The target is a lipolytic enzyme from Acidaminococcus, a member of the broad group of enzymes that break ester bonds in lipids; the sequence here may be only one domain of it. The binder is a nanobody, a single antibody domain that usually grips its target with three loops, CDR1, CDR2 and CDR3. Both chains are numbered sequentially from their first residue.

Target sequence: MKIVFVGDSLVSCTNVALAATWPEIAAKKLGFTAVNHAAGGRLTILMRGMFCSDALAEAPDGVFIQCGINDVLLDEPLEKMKENICVTLDTAKEGGIPLIMLGSPILARPESTEKGWQLPSEFAKHDAALKAYRQFLKQEAARRDLPFFDMEAVFEAIQEKASENLLVDGIHPNEKGYAALADAFVDFFRPLMGDRV

Starting nanobody: QVQLQESGGGLVQPGGSLRLSCAASGDNLFIIDVGWYRQAPGHQRELVAVKRGVGLAEYTESVKGRFTISRDNARKMVYLQMNSLKPEDTAVYYCNADIVDEDDEDVEEYDYWGQGTQVTVSS

This is the structural model for those sequences.
Amino acid sequence: MKIVFVGDSLVSCTNVALAATWPEIAAKKLGFTAVNHAAGGRLTILMRGMFCSDALAEAPDGVFIQCGINDVLLDEPLEKMKENICVTLDTAKEGGIPLIMLGSPILARPESTEKGWQLPSEFAKHDAALKAYRQFLKQEAARRDLPFFDMEAVFEAIQEKASENLLVDGIHPNEKGYAALADAFVDFFRPLMGDRV
Amino acid sequence: QVQLQESGGGLVQPGGSLRLSCAASGDNLFIIDVGWYRQAPGHQRELVAVKRGVGLAEYTESVKGRFTISRDNARKMVYLQMNSLKPEDTAVYYCNADIVDEDDEDVEEYDYWGQGTQVTVSS
């Protein structure tokens, strides 16, 4: 069983080695093959533009799509982001991918301003845009009857149980955070595998 | 076709300030990486400031703390705020950006350069 992952650094886990990425950990636990074509800094317009080569060309059994935090931090209008996601989802369906999964970003925390990902004066507008974008993703997944992995909700639950801050810079999980995300993805994905394994 | 056009250069006294602007012309553009370079007569073009995606801005040592690079995608603009100007800052300044034309069928990122604007800091 081959699952392609596309999106940004929250999927590529650019800040850790391959074996510590949450897709690879989940793949090892469930016995599927993860092909991770996500990249740090990826934007929804580029994910859309590369989708045929990154996903369709792999002839996968499923695809996981999560992208958008970099768009928001660079002030891409929400309507353009929505269009890019819808085109990407349409392309996946028209390309015949049997299992299409959509994820939300993890929302940026105020520490991201201290770490230089955004200005303190930008935080409120970016936070509002990320929350609106997350709501759009949830609604669009429901409208299309797609499995939805709400990475923000999952991360909140993980962080609530942890004694330490699991974000290294207000955006990216550390290795413990990714391991816990992998466990949440295992629970999310196992019922979707069915007889596909 | 995407074009970059600089403005805001000119003659200024030492210790003065200038704000360079760089306008990207075209519809549905998304500016990703931004940079400013400069070239004095008889010298190679050198990096002044760069901001790649959402990453931190990087500056050459001679301008650190005096210059600030920024972008405004809503207005399709790139800026360089130059404070505490010195005669050694005299050069032609070039805007550079990596831009996605969101109307392009082959959605790809391309690198663009402006034609330059002269900054002269008198003695």
């Amino acid at each position: 069983m081959k699952i392609v992952f596309v999106g940004d650094s929250l999927v590529s886990c650019t800040n850790v080695a391959l074996a510590a990425t949450w897709p690879e950990i989940a793949a090892k636990k469930l016995g599927f093959t993860a092909v991770n074509h996500a990249a740090g800094g990826r934007l929804t317009i580029l994910m859309r533009g590369m989708f045929c080569s990154d996903a369709l060309a792999e002839a996968p059994d499923g695809v996981f799509i999560q992208c958008g935090i970099n768009d928001v931090l660079l002030d891409e209008p929400l309507e353009k982001m929505k269009e890019n996601i819808c085109v990407t989802l349409d392309t996946a369906k028209e390309g015949g991918i049997p299992l299409i999964m959509l994820g939300s970003p993890i929302l940026a925390r105020p520490e991201s301003t201290e770490k230089g990902w955004q200005l303190p004066s930008e935080f409120a507008k970016h936070d509002a845009a990320l929350k609106a974008y997350r709501q759009f993703l949830k609604q669009e997944a429901a409208r299309r009857d797609l499995p939805f992995f709400d990475m923000e909700a999952v991360f909140e639950a993980i962080q609530e149980k942890a004694s330490e801050n699991l974000l290294v810079d207000g955006i990216h999980p550390n290795e413990k955070g990714y391991a816990a995300l992998a466990d949440a993805f295992v629970d999310f994905f196992r019922p979707l595998m069915g007889d596909r394994v | 076709q995407v074009q970059l056009q600089e403005s805001g250069g000119g003659l200024v006294q030492p210790g003065g300030s200038l704000r360079l602007s760089c306008a990207a012309s075209g519809d549905n553009l998304f500016i990703i990486d931004v940079g400013w370079y400069r070239q004095a007569p008889g010298h190679q073009r050198e990096l002044v400031a760069v901001k790649r995606g959402v990453g931190l801005a990087e500056y050459t040592e001679s301008v650190k703390g005096r210059f600030t690079i920024s972008r405004d995608n809503a207005r399709k603009m790139v800026y360089l705020q130059m404070n505490s100007l010195k005669p050694e800052d005299t050069a032609v300044y070039y805007c550079n950006a990596d831009i996605v034309d969101e109307d392009d069928e082959d959605v790809e990122e391309y690198d663009y350069w402006g034609q330059g604007t002269q900054v002269t800091v008198s003695s």

The site on the target is a largely nonpolar patch. L43, I45, L46, L73 and L74 supply most of the greasy surface, with W117 beside G116 at one side. Charge comes from E76, K80 and K115. The starting nanobody lays CDR1 over L43 and L74, CDR2 over L74, G116 and W117, and CDR3 over I45.

Structures and binding outcomes alike are computed here, not measured, so every statement about binding is a forecast. Each candidate alters the baseline, meaning the best design so far, and replaces it only if it is predicted to bind better.

## I32V/G53Q/L56I

The candidate I32V/G53Q/L56I is predicted to diminish binding, so the starting design remains the baseline. In that design, I32 in CDR1 rests on the target's L43, while in CDR2 L56 covers G116 and G53 only grazes L74. The model finds no clear placement for the new version, which leaves no new contacts to compare. One possible factor is G53Q, which puts a long polar side chain near a leucine, but the three mutations cannot be separated.

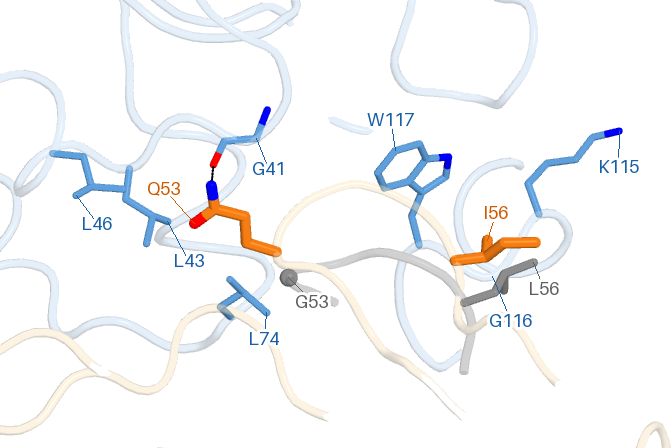
G53Q and L56I near the target's L74, G116 and W117, with the old side chains in gray, the new ones in orange and the target's residues in blue. Here and below, any dashes link polar atoms that lie close in one sampled model; the text goes by what most predictions agree on, which may be fewer bonds.

## E102R

With the single mutation E102R in CDR3, predicted affinity rises, and this candidate becomes the baseline. The binder's E102 sits close to the target's E76, and two negative charges repel. R102 instead forms a salt bridge with E76 and also lies against K80. Swapping repulsion for attraction is the likely reason for the gain.

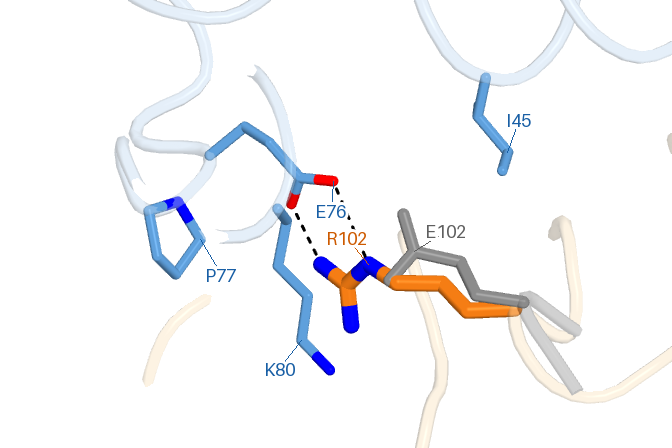
E102R beside the target's E76 and K80.

## F30R/G55A/E109N

F30R/G55A/E109N is predicted to diminish binding greatly, and the baseline stands. The residue with the most to lose is F30 in CDR1, which covers the target's L43, L74 and E76. G55 and E109 make only marginal contact, with W117 and L46. No reliable placement emerges for the variant. Trading an aromatic ring for a charged side chain over two leucines probably hurts, though the other two mutations may contribute.

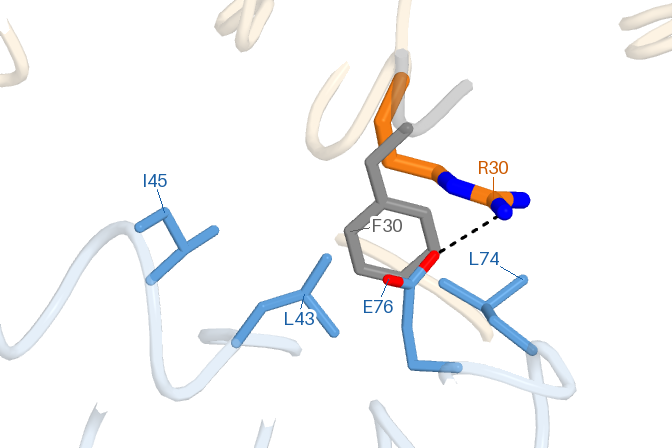
F30R near the target's L43, L74 and E76.

## N28A/K51T/G55D

Predicted affinity falls sharply for N28A/K51T/G55D, which is dropped. All three baseline residues sit at the fringe: N28 in CDR1 near the target's K80, and K51 and G55 in CDR2 near G116 and W117. None makes more than slight contact, and the model cannot place the variant with confidence, so the contacts do not explain so large a drop. G55D does add a negative charge beside W117's large nonpolar surface, which may be unfavorable.

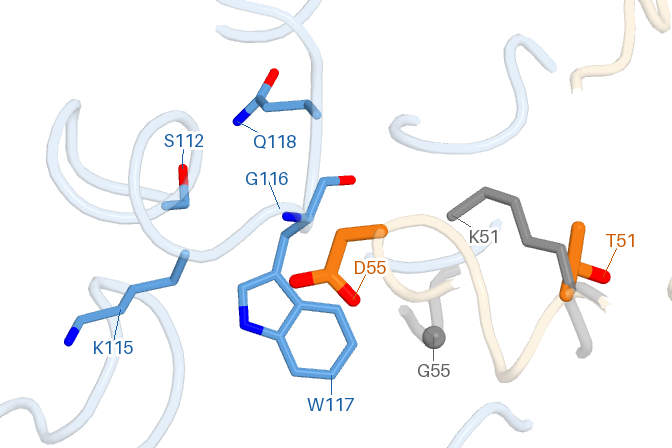
G55D and K51T near the target's G116 and W117, with the variant laid onto the earlier design's pose.

## V54P

V54P, alone in CDR2, leaves predicted affinity essentially unchanged, so the baseline is kept. V54 nestles among the target's N70, L73, L74 and W117, and P54 touches the same four residues. Proline is also compact and nonpolar, which plausibly explains the even result. Elsewhere, the binder's R102 picks up contact with I45, while N73 loses the hydrogen bond from its side chain to the backbone of L74.

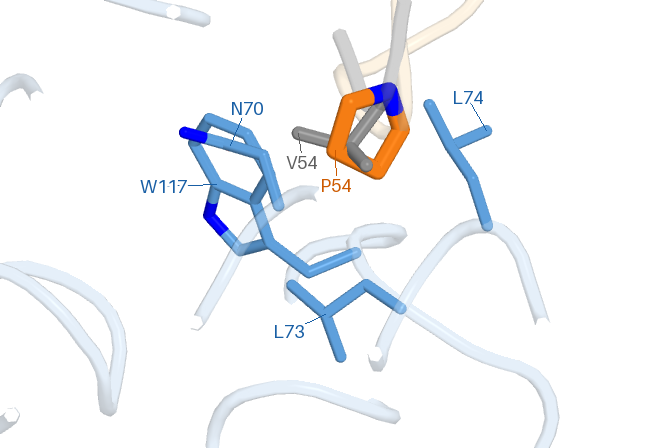
V54P among the target's N70, L73, L74 and W117.

## V100T

V100T is a small change in CDR3, yet it is predicted to diminish binding by a large margin. The baseline does not move. V100 sits against the target's I45 and L46, both nonpolar. Threonine is about the same size as valine but carries a hydroxyl group, and the model no longer settles on a clear pose. Polarity, more than size, is the likely problem.

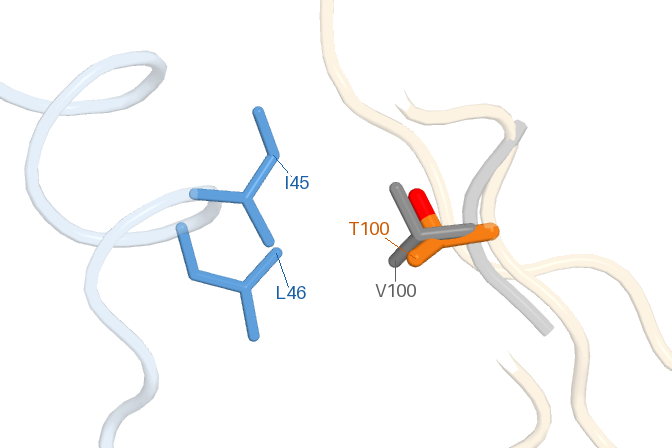
V100T facing the target's I45 and L46.

## V107P

The CDR3 mutation V107P is predicted to boost binding and is carried forward as the new baseline. V107 rests on the target's I45, and P107 keeps that contact. Nearby, the binder's E109 now lies against L46, while N73 again loses its hydrogen bond to L74. Proline stays nonpolar and stiffens the backbone, which may help the loop hold its shape, although the contacts alone do not prove it.

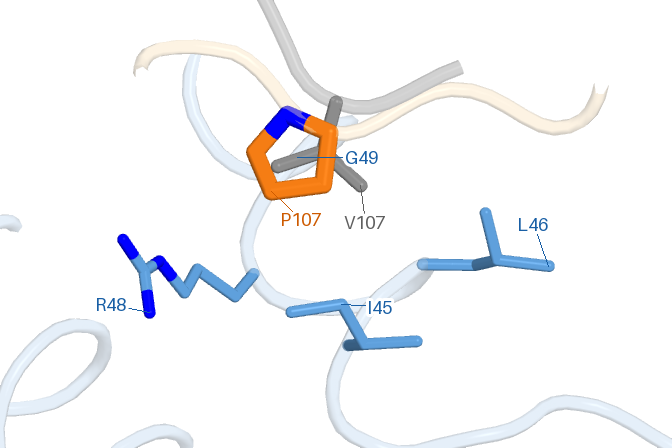
V107P near the target's I45 and L46.

## I32W

For I32W in CDR1, predicted affinity drops steeply, and the baseline is retained. I32 makes a modest nonpolar contact with the target's L43. Tryptophan is nonpolar too, but much larger, and the model loses its confident placement. The extra bulk is probably more than this spot can take.

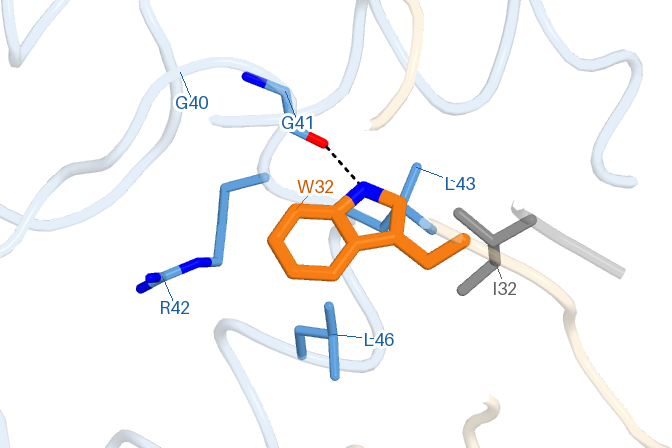
I32W near the target's L43 and L46.

## V54P/G55A/L56P

V54P/G55A/L56P rewrites three neighboring CDR2 residues and is predicted to boost binding, which makes it the baseline. P54 covers N70, L73, L74 and W117 on the target, A55 gains a contact with W117 that G55 lacked, and P56 touches both G116 and W117 where L56 reached only G116. The binder's K51 also gains a hydrogen bond from its side chain to the backbone of G116, R71 leans on L74, and R102 reaches I45. Fuller nonpolar cover around W117 may explain the gain. V54P was neutral by itself in an earlier baseline, so the benefit probably depends on the other two changes or on the combination.

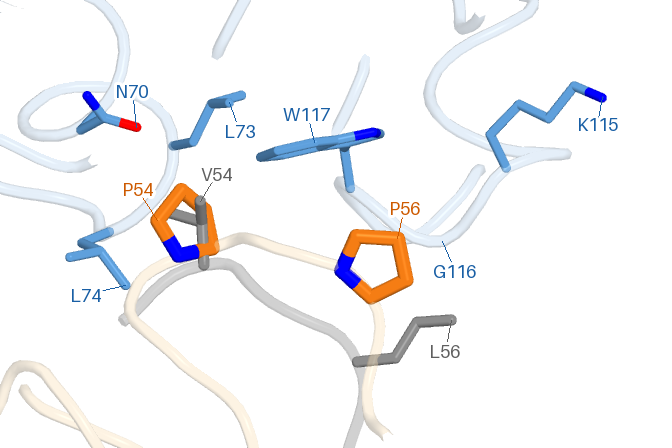
V54P and L56P around the target's L73, L74, G116 and W117.

## G53Q

G53Q, now tested alone, is predicted to diminish binding severely, and the baseline holds. This time the pose is clear. Q53 lies on the target's L74, where G53 barely reached, yet the surroundings suffer: K51 loses its hydrogen bond to G116, P54 loses L74, and R102 loses I45. F30 gains I45 in return. The larger side chain seems to displace better contacts than the one it makes.

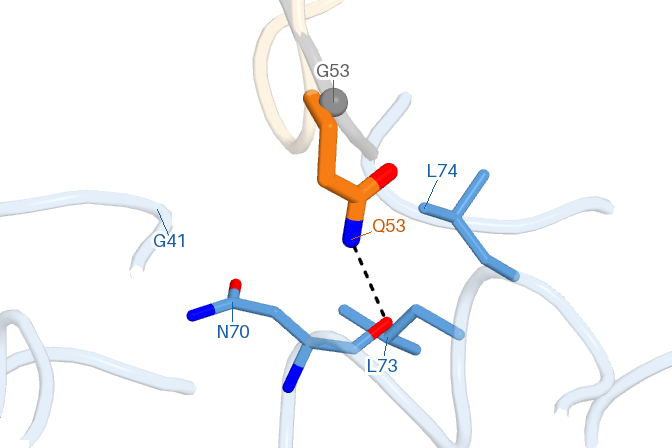
G53Q near the target's N70, L73 and L74.

## F30I/R102K/E109L

Predicted affinity falls with F30I/R102K/E109L, and the baseline stays put. I30 still touches the target's L43 and E76 but gives up L74. K102 keeps its salt bridge with E76 and its contact with I45 but leaves K80. L109 does gain L46, while K51 loses its hydrogen bond to G116 and R71 its contact with L74. Isoleucine is smaller than phenylalanine and has no aromatic ring, so thinner cover over the leucines is a plausible cause, though not an isolated one.

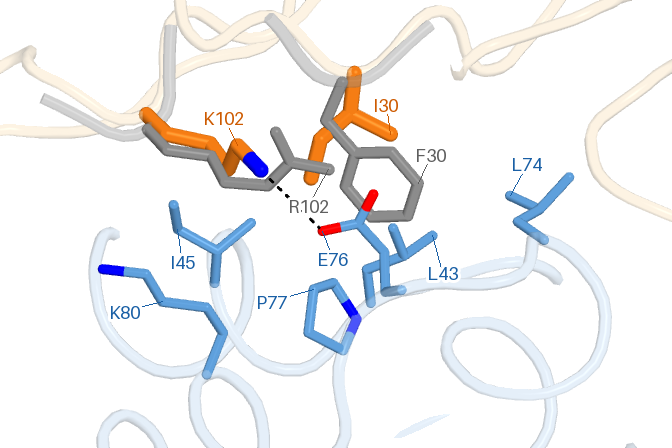
F30I and R102K near the target's L43, L74, E76 and K80.

## R52E/D98G/V100I

R52E/D98G/V100I is predicted to boost binding and becomes the baseline. R52 in CDR2 and D98 in CDR3 have no steady contact with the target, and neither do their replacements. I100 keeps V100's contacts with I45 and L46, and the binder's I32 now reaches L74 as well as L43. Isoleucine offers slightly more nonpolar surface than valine, which suits this patch, but the contacts cannot say which mutation matters most.

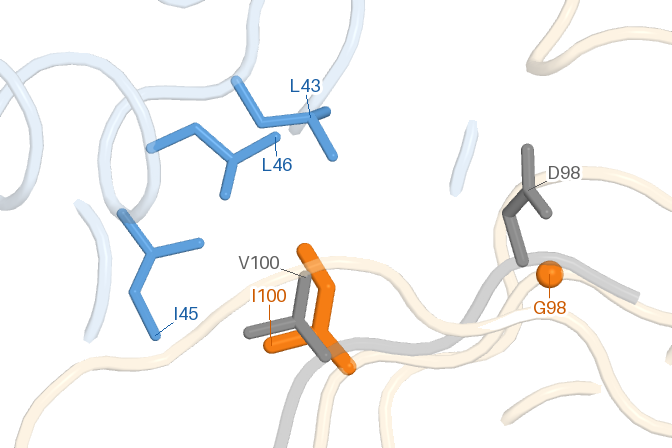
V100I and D98G near the target's I45 and L46.

## N28D

N28D in CDR1 makes almost no difference to predicted binding, so the baseline is unchanged. N28 barely reaches the target's K80, whereas D28 forms a salt bridge with it. That looks like an improvement on paper, but a salt bridge at an exposed edge often pays little, because both charges must give up water.

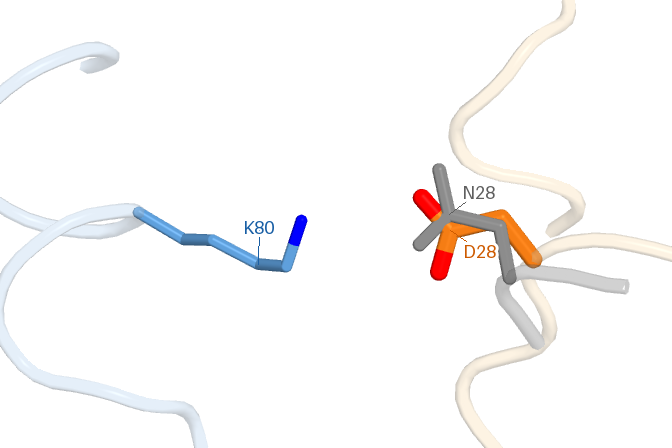
N28D beside the target's K80.

## K51P/A55L/P56I

K51P/A55L/P56I is predicted to diminish binding heavily, leaving the baseline in place. In CDR2, K51 holds the target's G116 by a hydrogen bond, A55 sits on W117, and P56 touches both. The variant has no dependable pose. Proline cannot replace the hydrogen bond from lysine's side chain, which may be part of the cost, along with the bulkier residues at 55 and 56.

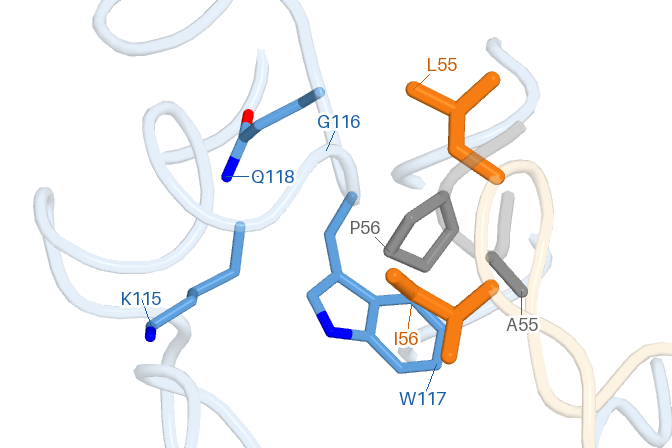
A55L and P56I near the target's G116 and W117.

## F30Y/G53L/R102K

With F30Y/G53L/R102K, predicted affinity falls far below the baseline, which is kept. F30 covers L43, L74 and E76, G53 skirts L74, and R102 pairs with E76 while touching I45 and K80. No trustworthy placement appears for the variant. G53L again puts a larger side chain where glycine sits, a likely burden, but the effects of the three mutations stay tangled.

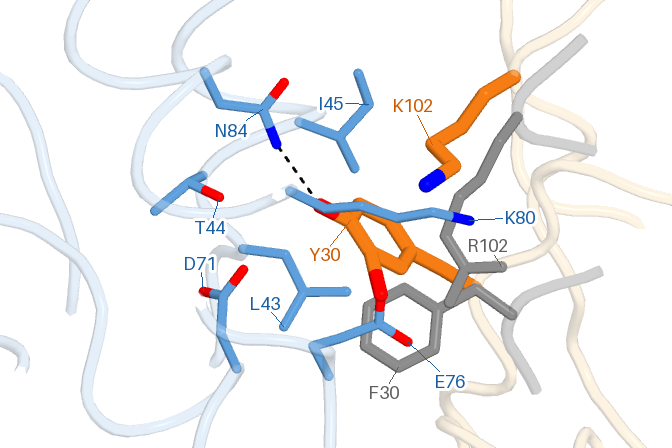
F30Y and R102K near the target's L43, I45, E76 and K80.

## The best design and its lessons

The overall best is the R52E/D98G/V100I candidate, which also carries E102R, V107P and V54P/G55A/L56P. It is predicted to bind far more strongly than the starting nanobody.

Best design: QVQLQESGGGLVQPGGSLRLSCAASGDNLFIIDVGWYRQAPGHQRELVAVKEGPAPAEYTESVKGRFTISRDNARKMVYLQMNSLKPEDTAVYYCNAGIIDRDDEDPEEYDYWGQGTQVTVSS

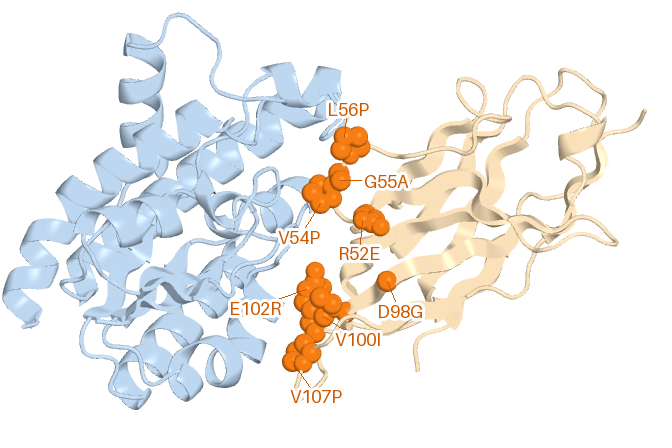
The whole complex, with the target in pale blue, the binder in pale orange and the side chains that differ from the start shown as orange spheres.

This target wants a mostly nonpolar binder surface with a few well-placed charges. In CDR3, the predictions favor a nonpolar residue at 100 against I45 and L46; threonine alone is costly there, and isoleucine appears in a winning combination. Proline at 107 suits I45. At 102, a positive charge answers E76, with arginine clearly preferred to glutamate; lysine appears only in losing combinations, so its own effect is uncertain.

In CDR1, phenylalanine at 30 is worth keeping over L43 and L74, since arginine, isoleucine and tyrosine all appear in losing candidates, though never alone. Position 32 favors a mid-sized nonpolar residue, and tryptophan is too much. An added charge at 28 brings no predicted benefit.

In CDR2, the compact run P54, A55 and P56 fits around W117 and G116 as a set. Keep K51 for its hydrogen bond to G116, with the caution that its replacements were tested only alongside other mutations. Above all, leave G53 small: glutamine alone is predicted to be very costly, and leucine does no better in company.